Side chain by side chain: a minibinder for a DUF1499 protein

Our target is a DUF1499 domain-containing protein from Salinivibrio.

Here is its sequence: MGKNLLGLIVLFTLFGCSKGGPMAKQPPVTACGDSPNCVSTEDTRATFQLAPLPLANTDVALATIVEKIASMPGAQVVAAQENYAHLRFTTRVLRFVDDVEVSLSDNQLALRSASRIGYYDFGANRRRADAIRRTLVEAKLVRPSGDH

And here is the 70-residue minibinder we start from: MSEYEKAMREIKRAYKFFEENAEEYGMTKEEVRSQFKILRERVEKNPALSREEKEEIKEVIEEYLRELSQ

Modelled complex:
Amino acid sequence: MGKNLLGLIVLFTLFGCSKGGPMAKQPPVTACGDSPNCVSTEDTRATFQLAPLPLANTDVALATIVEKIASMPGAQVVAAQENYAHLRFTTRVLRFVDDVEVSLSDNQLALRSASRIGYYDFGANRRRADAIRRTLVEAKLVRPSGDH
Amino acid sequence: MSEYEKAMREIKRAYKFFEENAEEYGMTKEEVRSQFKILRERVEKNPALSREEKEEIKEVIEEYLRELSQ
């Protein structure tokens, strides 16, 4: 009666394509890349960070926020989904294209504003994010900073 | 504001941002200079500007490029 010592290294060679489903959901709003041409609520680095955008109440829908942002000069909705939207802001002369991405998480608006080109944005995306915050606070969709 | 006025304002804001924030953002004259060269090309290629408007904006950019070369 012998014991067979089986040195089984179980390599999971599962190729992750065994379930043929639709493509993965759009990614959530993320931190910025390395170029200083971006600001995000999801970043912690001082030059990239945006302060939180708490919703005015739990009933605020992303679609309502997107509609208000889309009313801003130069804005165009590129894609809108249940919990994610992508807007584009453009200028005609310098042809800057800045991408704004938003989603809702834990009663807050996640927001990222980033340039498509150039290494420095010279503060343009922070100024845009500040304008978005003011617009949403004025519309009573987001709470003012410092109110508790 | 006209598209010319918006473009000129943004060019001047960019240079002012560099002057005020270079140390905090680790901006170097060489990197900023390279980016102003790109802006100069975009101004030249922009059909929304007249020839005179292009020359005026480019003249401001050339002044900034000279300062960034020091």
């Amino acid at each position: 009666m012998g014991k067979n010592l089986l040195g089984l290294i179980v390599l999971f060679t599962l190729f992750g394509c065994s379930k043929g489903g639709p493509m993965a959901k759009q990614p959530p709003v993320t931190a910025c890349g390395d170029s200083p041409n971006c600001v995000s609520t999801e970043d912690t680095r001082a030059t990239f960070q945006l302060a939180p955008l708490p919703l005015a109440n739990t009933d605020v829908a992303l679609a309502t926020i997107v509609e208000k942002i889309a009313s801003m000069p130069g804005a165009q909705v590129v894609a809108a989904q249940e919990n994610y939207a992508h807007l584009r802001f453009t200028t005609r002369v310098l042809r800057f294209v800045d991408d704004v991405e938003v989603s809702l998480s834990d009663n807050q608006l996640a927001l990222r504003s980033a340039s498509r080109i150039g290494y420095y944005d010279f503060g343009a995306n922070r100024r845009r994010a500040d304008a978005i915050r003011r617009t949403l606070v004025e519309a009573k969709l987001v709470r003012p900073s410092g109110d508790h | 504001m006209s598209e010319y006025e918006k473009a000129m304002r943004e060019i001047k804001r960019a240079y002012k941002f560099f002057e005020e924030n270079a140390e905090e953002y680790g901006m170097t004259k060489e990197e900023v200079r390279s980016q102003f060269k790109i802006l100069r090309e975009r101004v030249e290629k922009n059909p929304a500007l007249s020839r005179e408007e292009k020359e005026e904006i480019k003249e401001v950019i050339e002044e900034y490029l000279r300062e960034l070369s020091q």

Every structure and every effect on binding that follows is a computed prediction, not a measurement.

We begin with Q35Y, in the binder's second helix. With this edit in place, the binder is predicted to hold the target more loosely than its parent, the best design so far. Gln35 lies against the target loop from Gly118 to Phe122 and hydrogen-bonds to the backbone of Tyr119 and Tyr120. With tyrosine there, the complex has no reliable arrangement. A rigid, bulky ring may simply not fit so close to that loop.

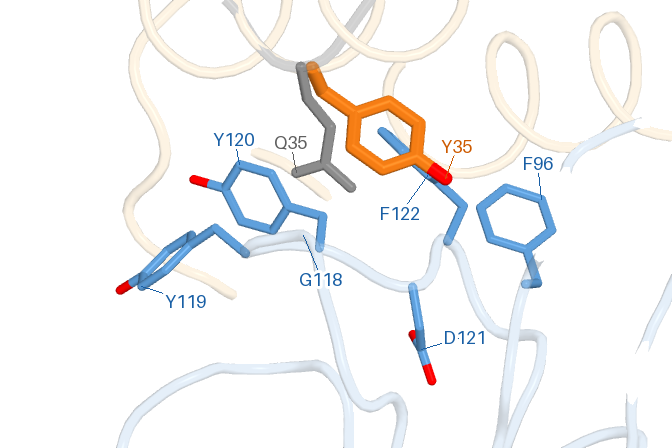
Q35Y laid onto the parent's pose near target Gly118, Tyr119, Tyr120 and Phe122, with the old side chain gray, the new one orange and the target's residues blue. Throughout, dashed lines are the polar contacts of just the one model drawn; the text follows the consensus of the predictions, so the two can differ.

The next candidate pairs E3G in the first helix with R42G in the second. In models of the complex, it binds less favorably than the parent. Glu3 rests on target Val93, while Arg42 rests on target Leu94, near the like-charged Arg95. Glycine removes both side chains and tends to loosen helices, and the variant's placement is uncertain. We cannot say which edit does the harm.

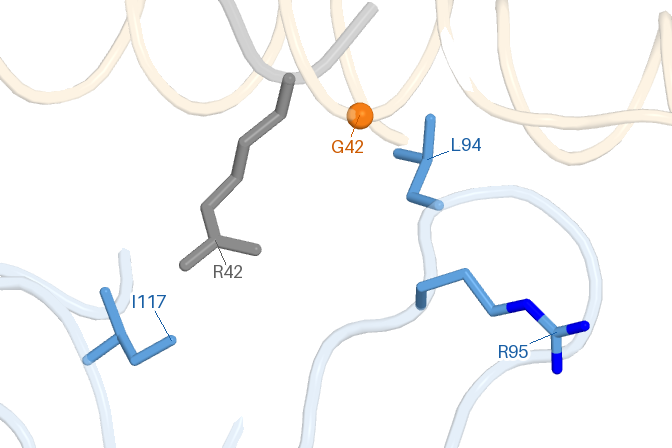
R42G, with target Leu94, Arg95 and Ile117.

Now take N46A, in the loop after the second helix: probably far tighter than the parent, by prediction. Asn46 touches target Val93 and hydrogen-bonds to its backbone. Alanine gives up the bond but keeps the contact, and others appear. Binder Glu3 forms a salt bridge with target Arg92, binder Arg42 bonds to the backbone of Leu94, and binder Arg13 meets Arg127. A small nonpolar side chain plausibly lets this hydrophobic target loop settle more snugly. This candidate becomes the parent.

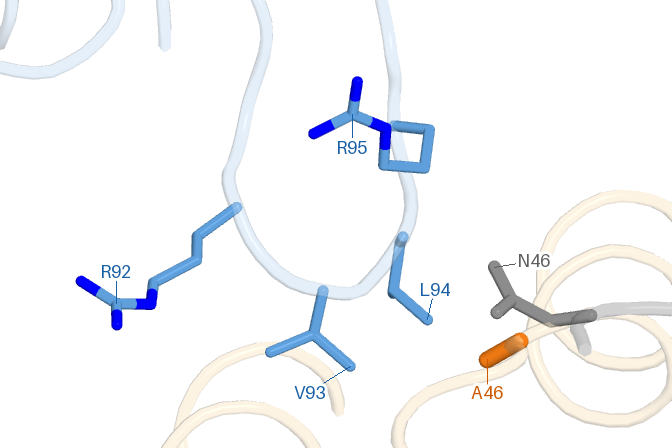
N46A, beside the target stretch from Arg92 to Arg95.

Once we put A7M into the first helix, the binder is expected to bind far more loosely. Ala7 sits against target Val93, and with methionine no trustworthy pose emerges. Both side chains are nonpolar, so the likely trouble is size: there seems to be room for a methyl group and little more.

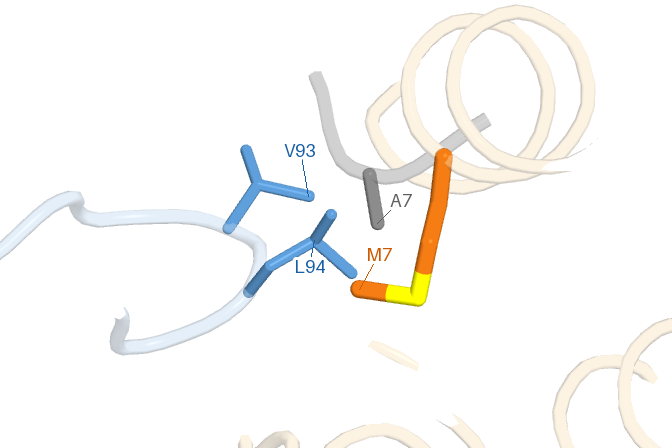
A7M, with target Val93 and Leu94.

Modelled with the target, F36A in the second helix binds far less favorably than the parent. Phe36 meets target Phe122, one aromatic ring against another, whereas the alanine variant cannot be placed with confidence. Removing the ring probably leaves a hollow beside Phe122, and it may weaken the binder's own packing too.

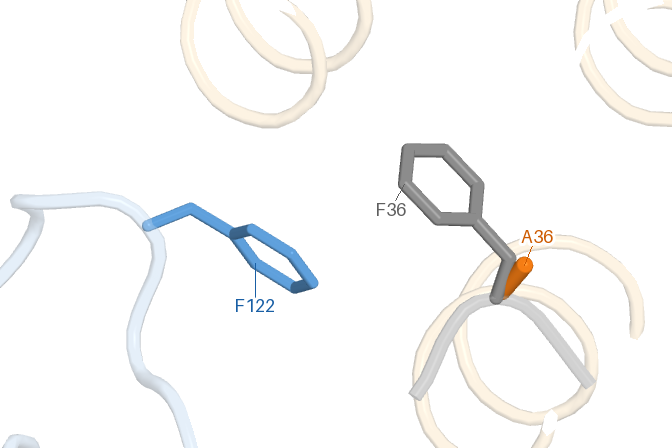
F36A, with target Phe122.

Consider E24Q, near the end of the first helix: the prediction is a far looser complex. Glu24 leans on target Thr47, and glutamine keeps no consistent contact with the target. The two are nearly the same shape, which suggests that the charge matters. But Glu24 shows no salt bridge to the target, so the contacts don't explain a loss this large.

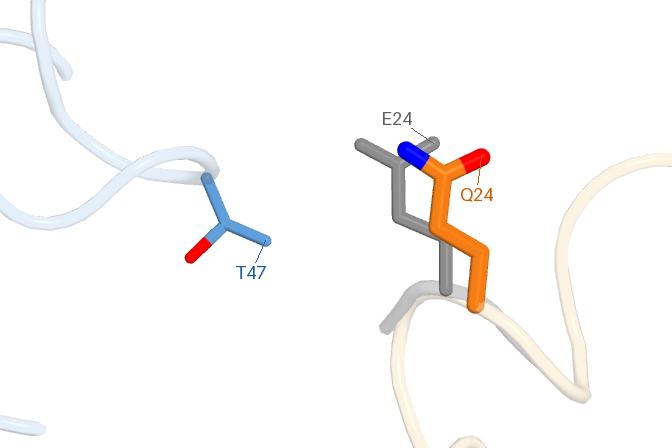
E24Q, with target Thr47.

With E3D, at the start of that helix, the binder is predicted to bind more tightly. Aspartate does what glutamate does here, touching target Arg92 and Val93 and forming a salt bridge with the arginine. The contacts alone therefore don't account for the gain, though a side chain one carbon shorter may fit more neatly. We carry E3D forward alongside N46A.

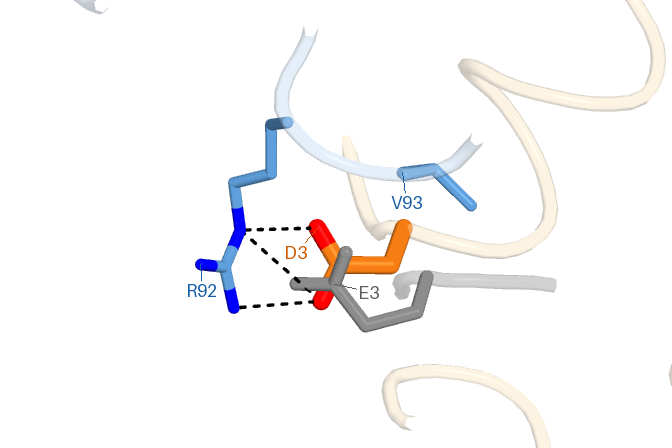
E3D, with target Arg92 and Val93.

Next come V43Y in the second helix and A48D in the loop beyond it. In the computed complex, this candidate binds far less favorably than the parent. Val43 only grazes target Leu94, Ala48 has no regular target partner, and the variant finds no convincing pose. Tyrosine could crowd Leu94, or the new charge could disturb the binder's loop; the pair leaves both possibilities open.

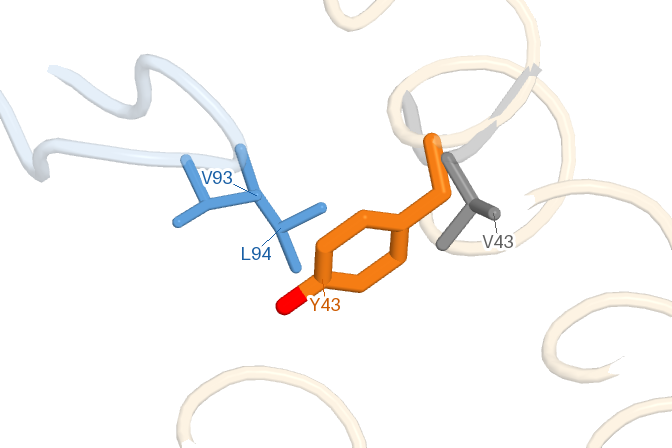
V43Y laid onto the parent's pose, with target Val93 and Leu94.

For E10F, in the first helix, the forecast is probably looser binding than the parent's. Glu10 lies against target Leu94, and so does phenylalanine. You might expect a greasy ring to suit a leucine, but it picks up no new partner, and the contacts offer no clear reason for the decline.

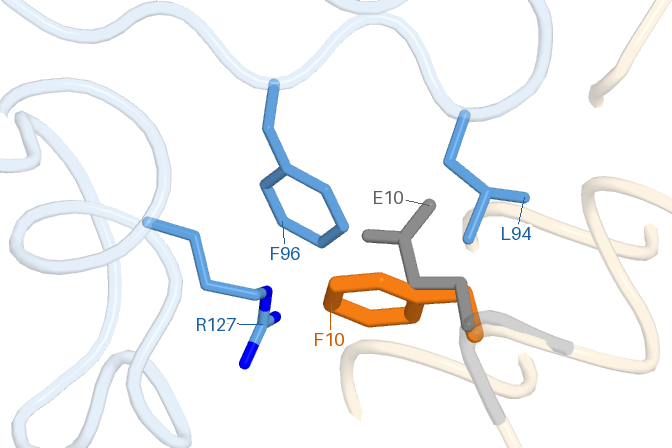
E10F, with target Leu94, Phe96 and Arg127.

When we adopt E31W in the second helix together with A46M in the following loop, predicted binding becomes far looser. In the parent, Glu31 touches target Tyr120 and Ala46 touches target Val93. With both enlarged, the binder's position is no longer well defined. Crowding at position 46 would agree with the benefit of alanine there, but the tryptophan could be just as responsible.

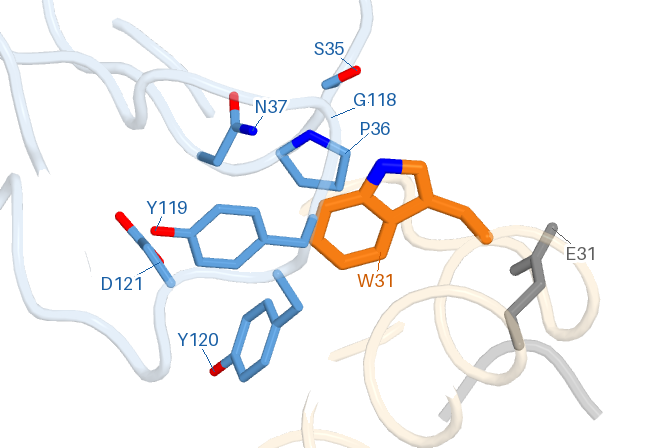
E31W, with target residues including Pro36, Tyr119 and Tyr120.

In models of the complex, the loop edit L49F binds far less favorably than the parent. Leucine and phenylalanine both reach target Val93, so the differences lie elsewhere. Binder Ala7 loses Val93, binder Glu10 loses Leu94, and binder Ile38 loses Phe96, while the backbone of binder Gly26 gains a hydrogen bond to target Tyr120. It looks as though the larger ring levers the binder away from one end of the site.

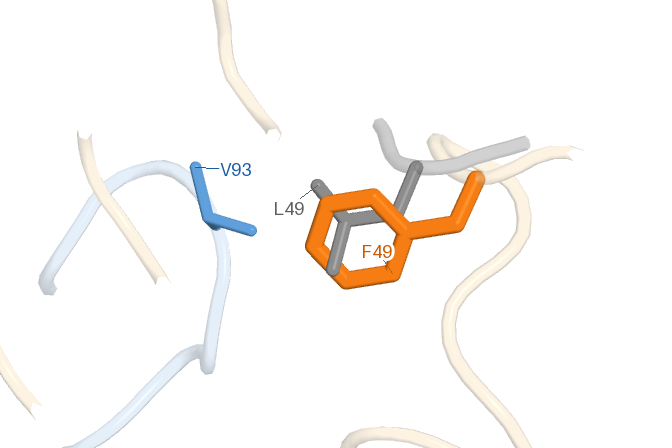
L49F, with target Val93.

Now D3N, in the first helix: as computed, probably indistinguishable from the parent. Asparagine stays on target Val93 but loses Arg92, salt bridge included. So that bridge appears dispensable. Aspartate and asparagine are about the same length, which suggests that the advantage over glutamate comes from being short. The parent keeps Asp3.

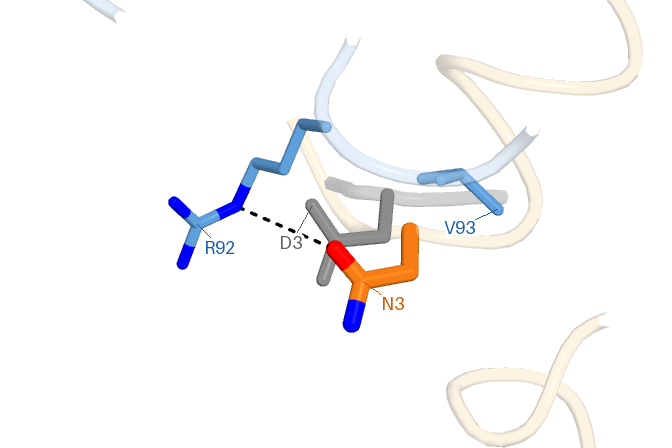
D3N, with target Arg92 and Val93.

Once D3Y is combined with M27Y, in the loop between the first two helices, the binder is expected to hold on far more loosely. Asp3 sits by target Arg92 and Val93, and Met27 lies across target Tyr120 and Phe122. The double tyrosine variant has no dependable binding geometry. Either ring might be too bulky for its place, and we cannot separate them.

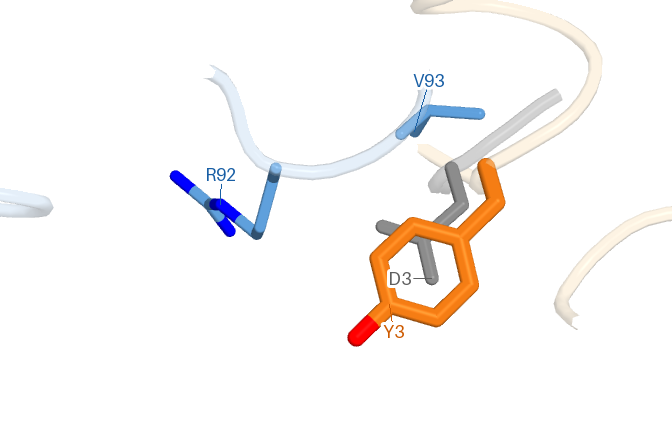
D3Y, with target Arg92 and Val93.

Modelled against the target, V32K in the second helix binds far less favorably than the parent. Val32 nestles against target Tyr120 and Phe122, while lysine holds no lasting contact. Its neighbors shift as well: binder Met27 loses Phe122, binder Glu31 loses Tyr120, and binder Phe17 and Phe18 move onto Tyr120. The natural reading is that this aromatic patch suits a compact hydrophobic side chain and accommodates a long, charged one poorly.

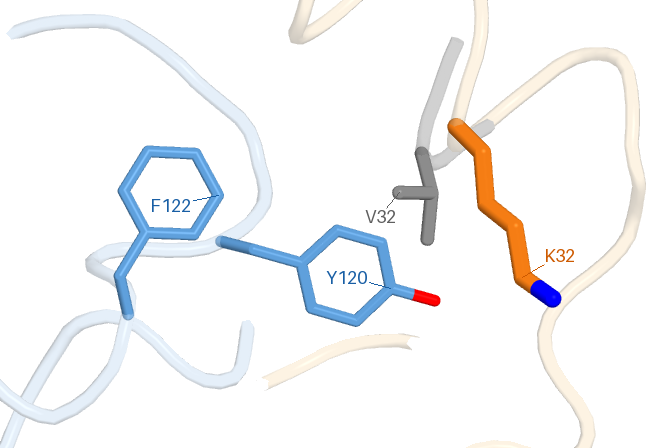
V32K, with target Tyr120 and Phe122.

Take A14L in the first helix with E31G in the second: probably far looser than the parent, the prediction says. Leu14 still touches target Phe122, as alanine does, and Gly31 retains only a trace of glutamate's contact with target Tyr120. Meanwhile binder Glu10 and Arg13 lose target Leu94 and Arg127, respectively. Both losses are on the first helix, hinting that leucine pushes it outward, although this pair cannot prove that.

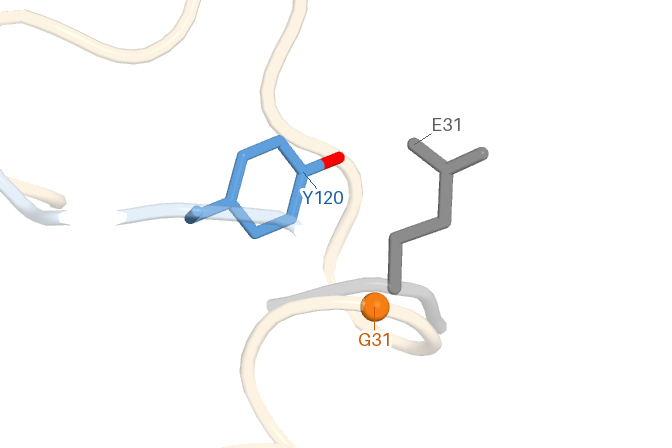
E31G, with target Tyr120.

With K6E and A14L, both in the first helix, the binder is predicted to bind far more loosely. Lys6 sits near the like-charged target Arg92; glutamate removes that repulsion but only brushes Arg92 and Val93. Leu14 again meets target Phe122. Binder Glu10 trades Leu94 for a salt bridge with Arg127, and binder Gly26 bonds to Tyr120, but binder Ile38 and Arg42 stop packing against Phe96 and Leu94. The new polar contacts apparently do not repay the lost packing. A14L, shared with the previous candidate, is a suspect, though we never see it alone.

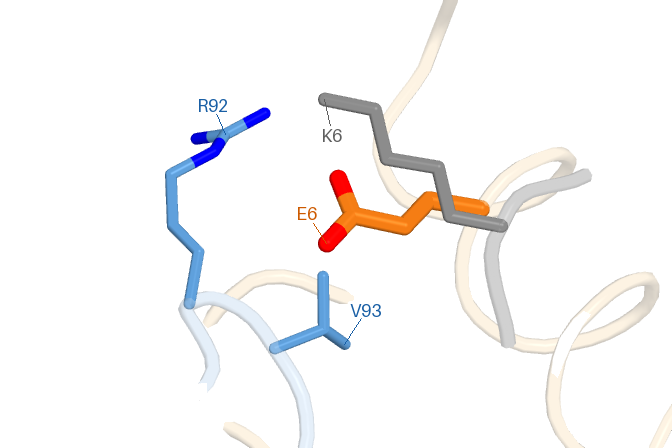
K6E, with target Arg92 and Val93.

In the computed complex, Y25V at the end of the first helix binds far less favorably than the parent. Tyr25 spans target Pro36 and Thr47, and valine reaches only Pro36. This edge of the interface seems to need the ring's reach, and valine's branched shape is also less comfortable in a helix. As with E24Q, a lost contact with Thr47 accompanies a large setback.

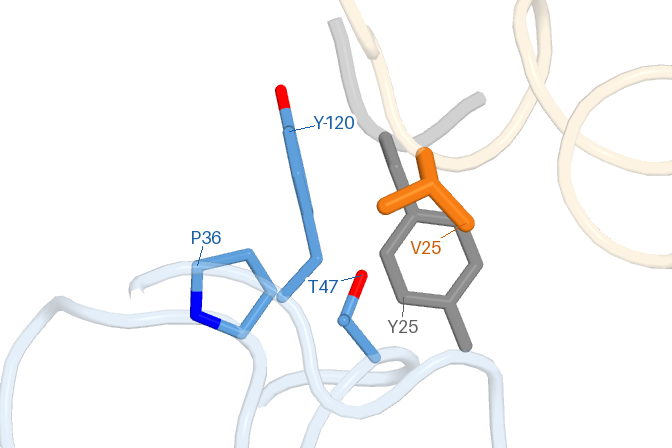
Y25V, with target Pro36, Thr47 and Tyr120.

For A14Q in the first helix with M27F in the adjoining loop, the forecast is probably a far looser hold. Gln14 stays on target Phe122. At position 27, phenylalanine keeps methionine's contact with target Tyr120 but exchanges Phe122 for Pro36. Binder Val32 then loses Tyr120, and binder Gln35 loses both Gly118 and its hydrogen bond to the Tyr119 backbone. Extra bulk from either edit may be displacing this target loop.

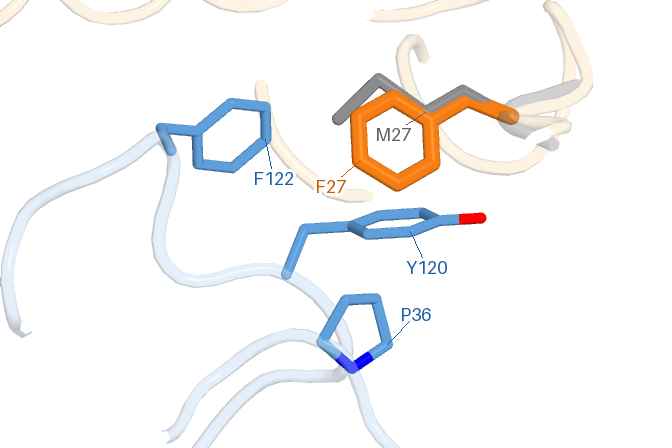
M27F, with target Pro36, Tyr120 and Phe122.

Once E31G and Q35M go into the second helix, the binder is predicted to bind more tightly. Gly31 hardly reaches target Tyr120, on which glutamate rested. Met35 gives up glutamine's hydrogen bonds to the backbone of target Tyr119 and Tyr120, keeps Gly118 and Phe122, and packs against Tyr120. A flexible nonpolar chain may mold itself to these rings in a way tyrosine cannot. Neither edit is tested alone, so the credit belongs to the pair, and we keep both.

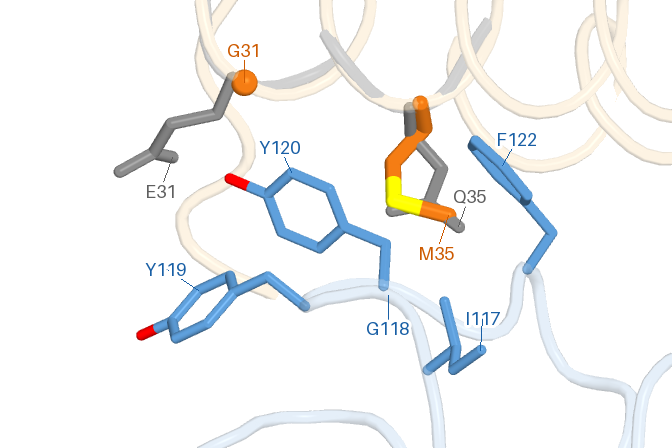
Q35M and E31G, with target Gly118, Tyr119, Tyr120 and Phe122.

The best design of the series thus carries E3D, E31G, Q35M and N46A. Its predicted binding is far better than that of the starting design, and its interface is modelled with confidence.

Here is its sequence: MSDYEKAMREIKRAYKFFEENAEEYGMTKEGVRSMFKILRERVEKAPALSREEKEEIKEVIEEYLRELSQ

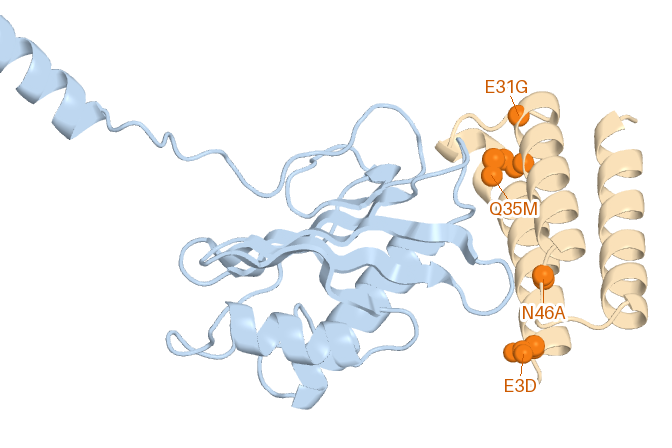
The whole final complex, with the target pale blue, the binder pale orange and the side chains that differ from the start as orange spheres.

So what does this target want from a binder? The predictions favor close, mostly nonpolar packing on two patches. At the first, target Val93, Leu94 and Phe96, they favor small side chains around the valine: alanine at binder positions 7 and 46, a short aspartate or asparagine at 3, and leucine over phenylalanine at 49. Binder Glu10, Ile38, Leu39, Arg42 and Val43 cover the rest of that patch, with Arg42 also bonding to the target backbone.

At the second patch, target Tyr120 and Phe122, the favored binder offers the rings of Phe17 and Phe36, a compact Val32, a small Ala14, and flexible methionines at 27 and 35, the latter together with Gly31. Off to the side, binder Glu24 and Tyr25 are both worth keeping against target Thr47.

The predictions disfavor added bulk where the fit is already close, a lysine against the aromatic patch, and trimming the rings at binder positions 25 and 36. They also suggest judging a hydrogen bond or salt bridge by the packing around it, since several can be given up here with no predicted loss overall.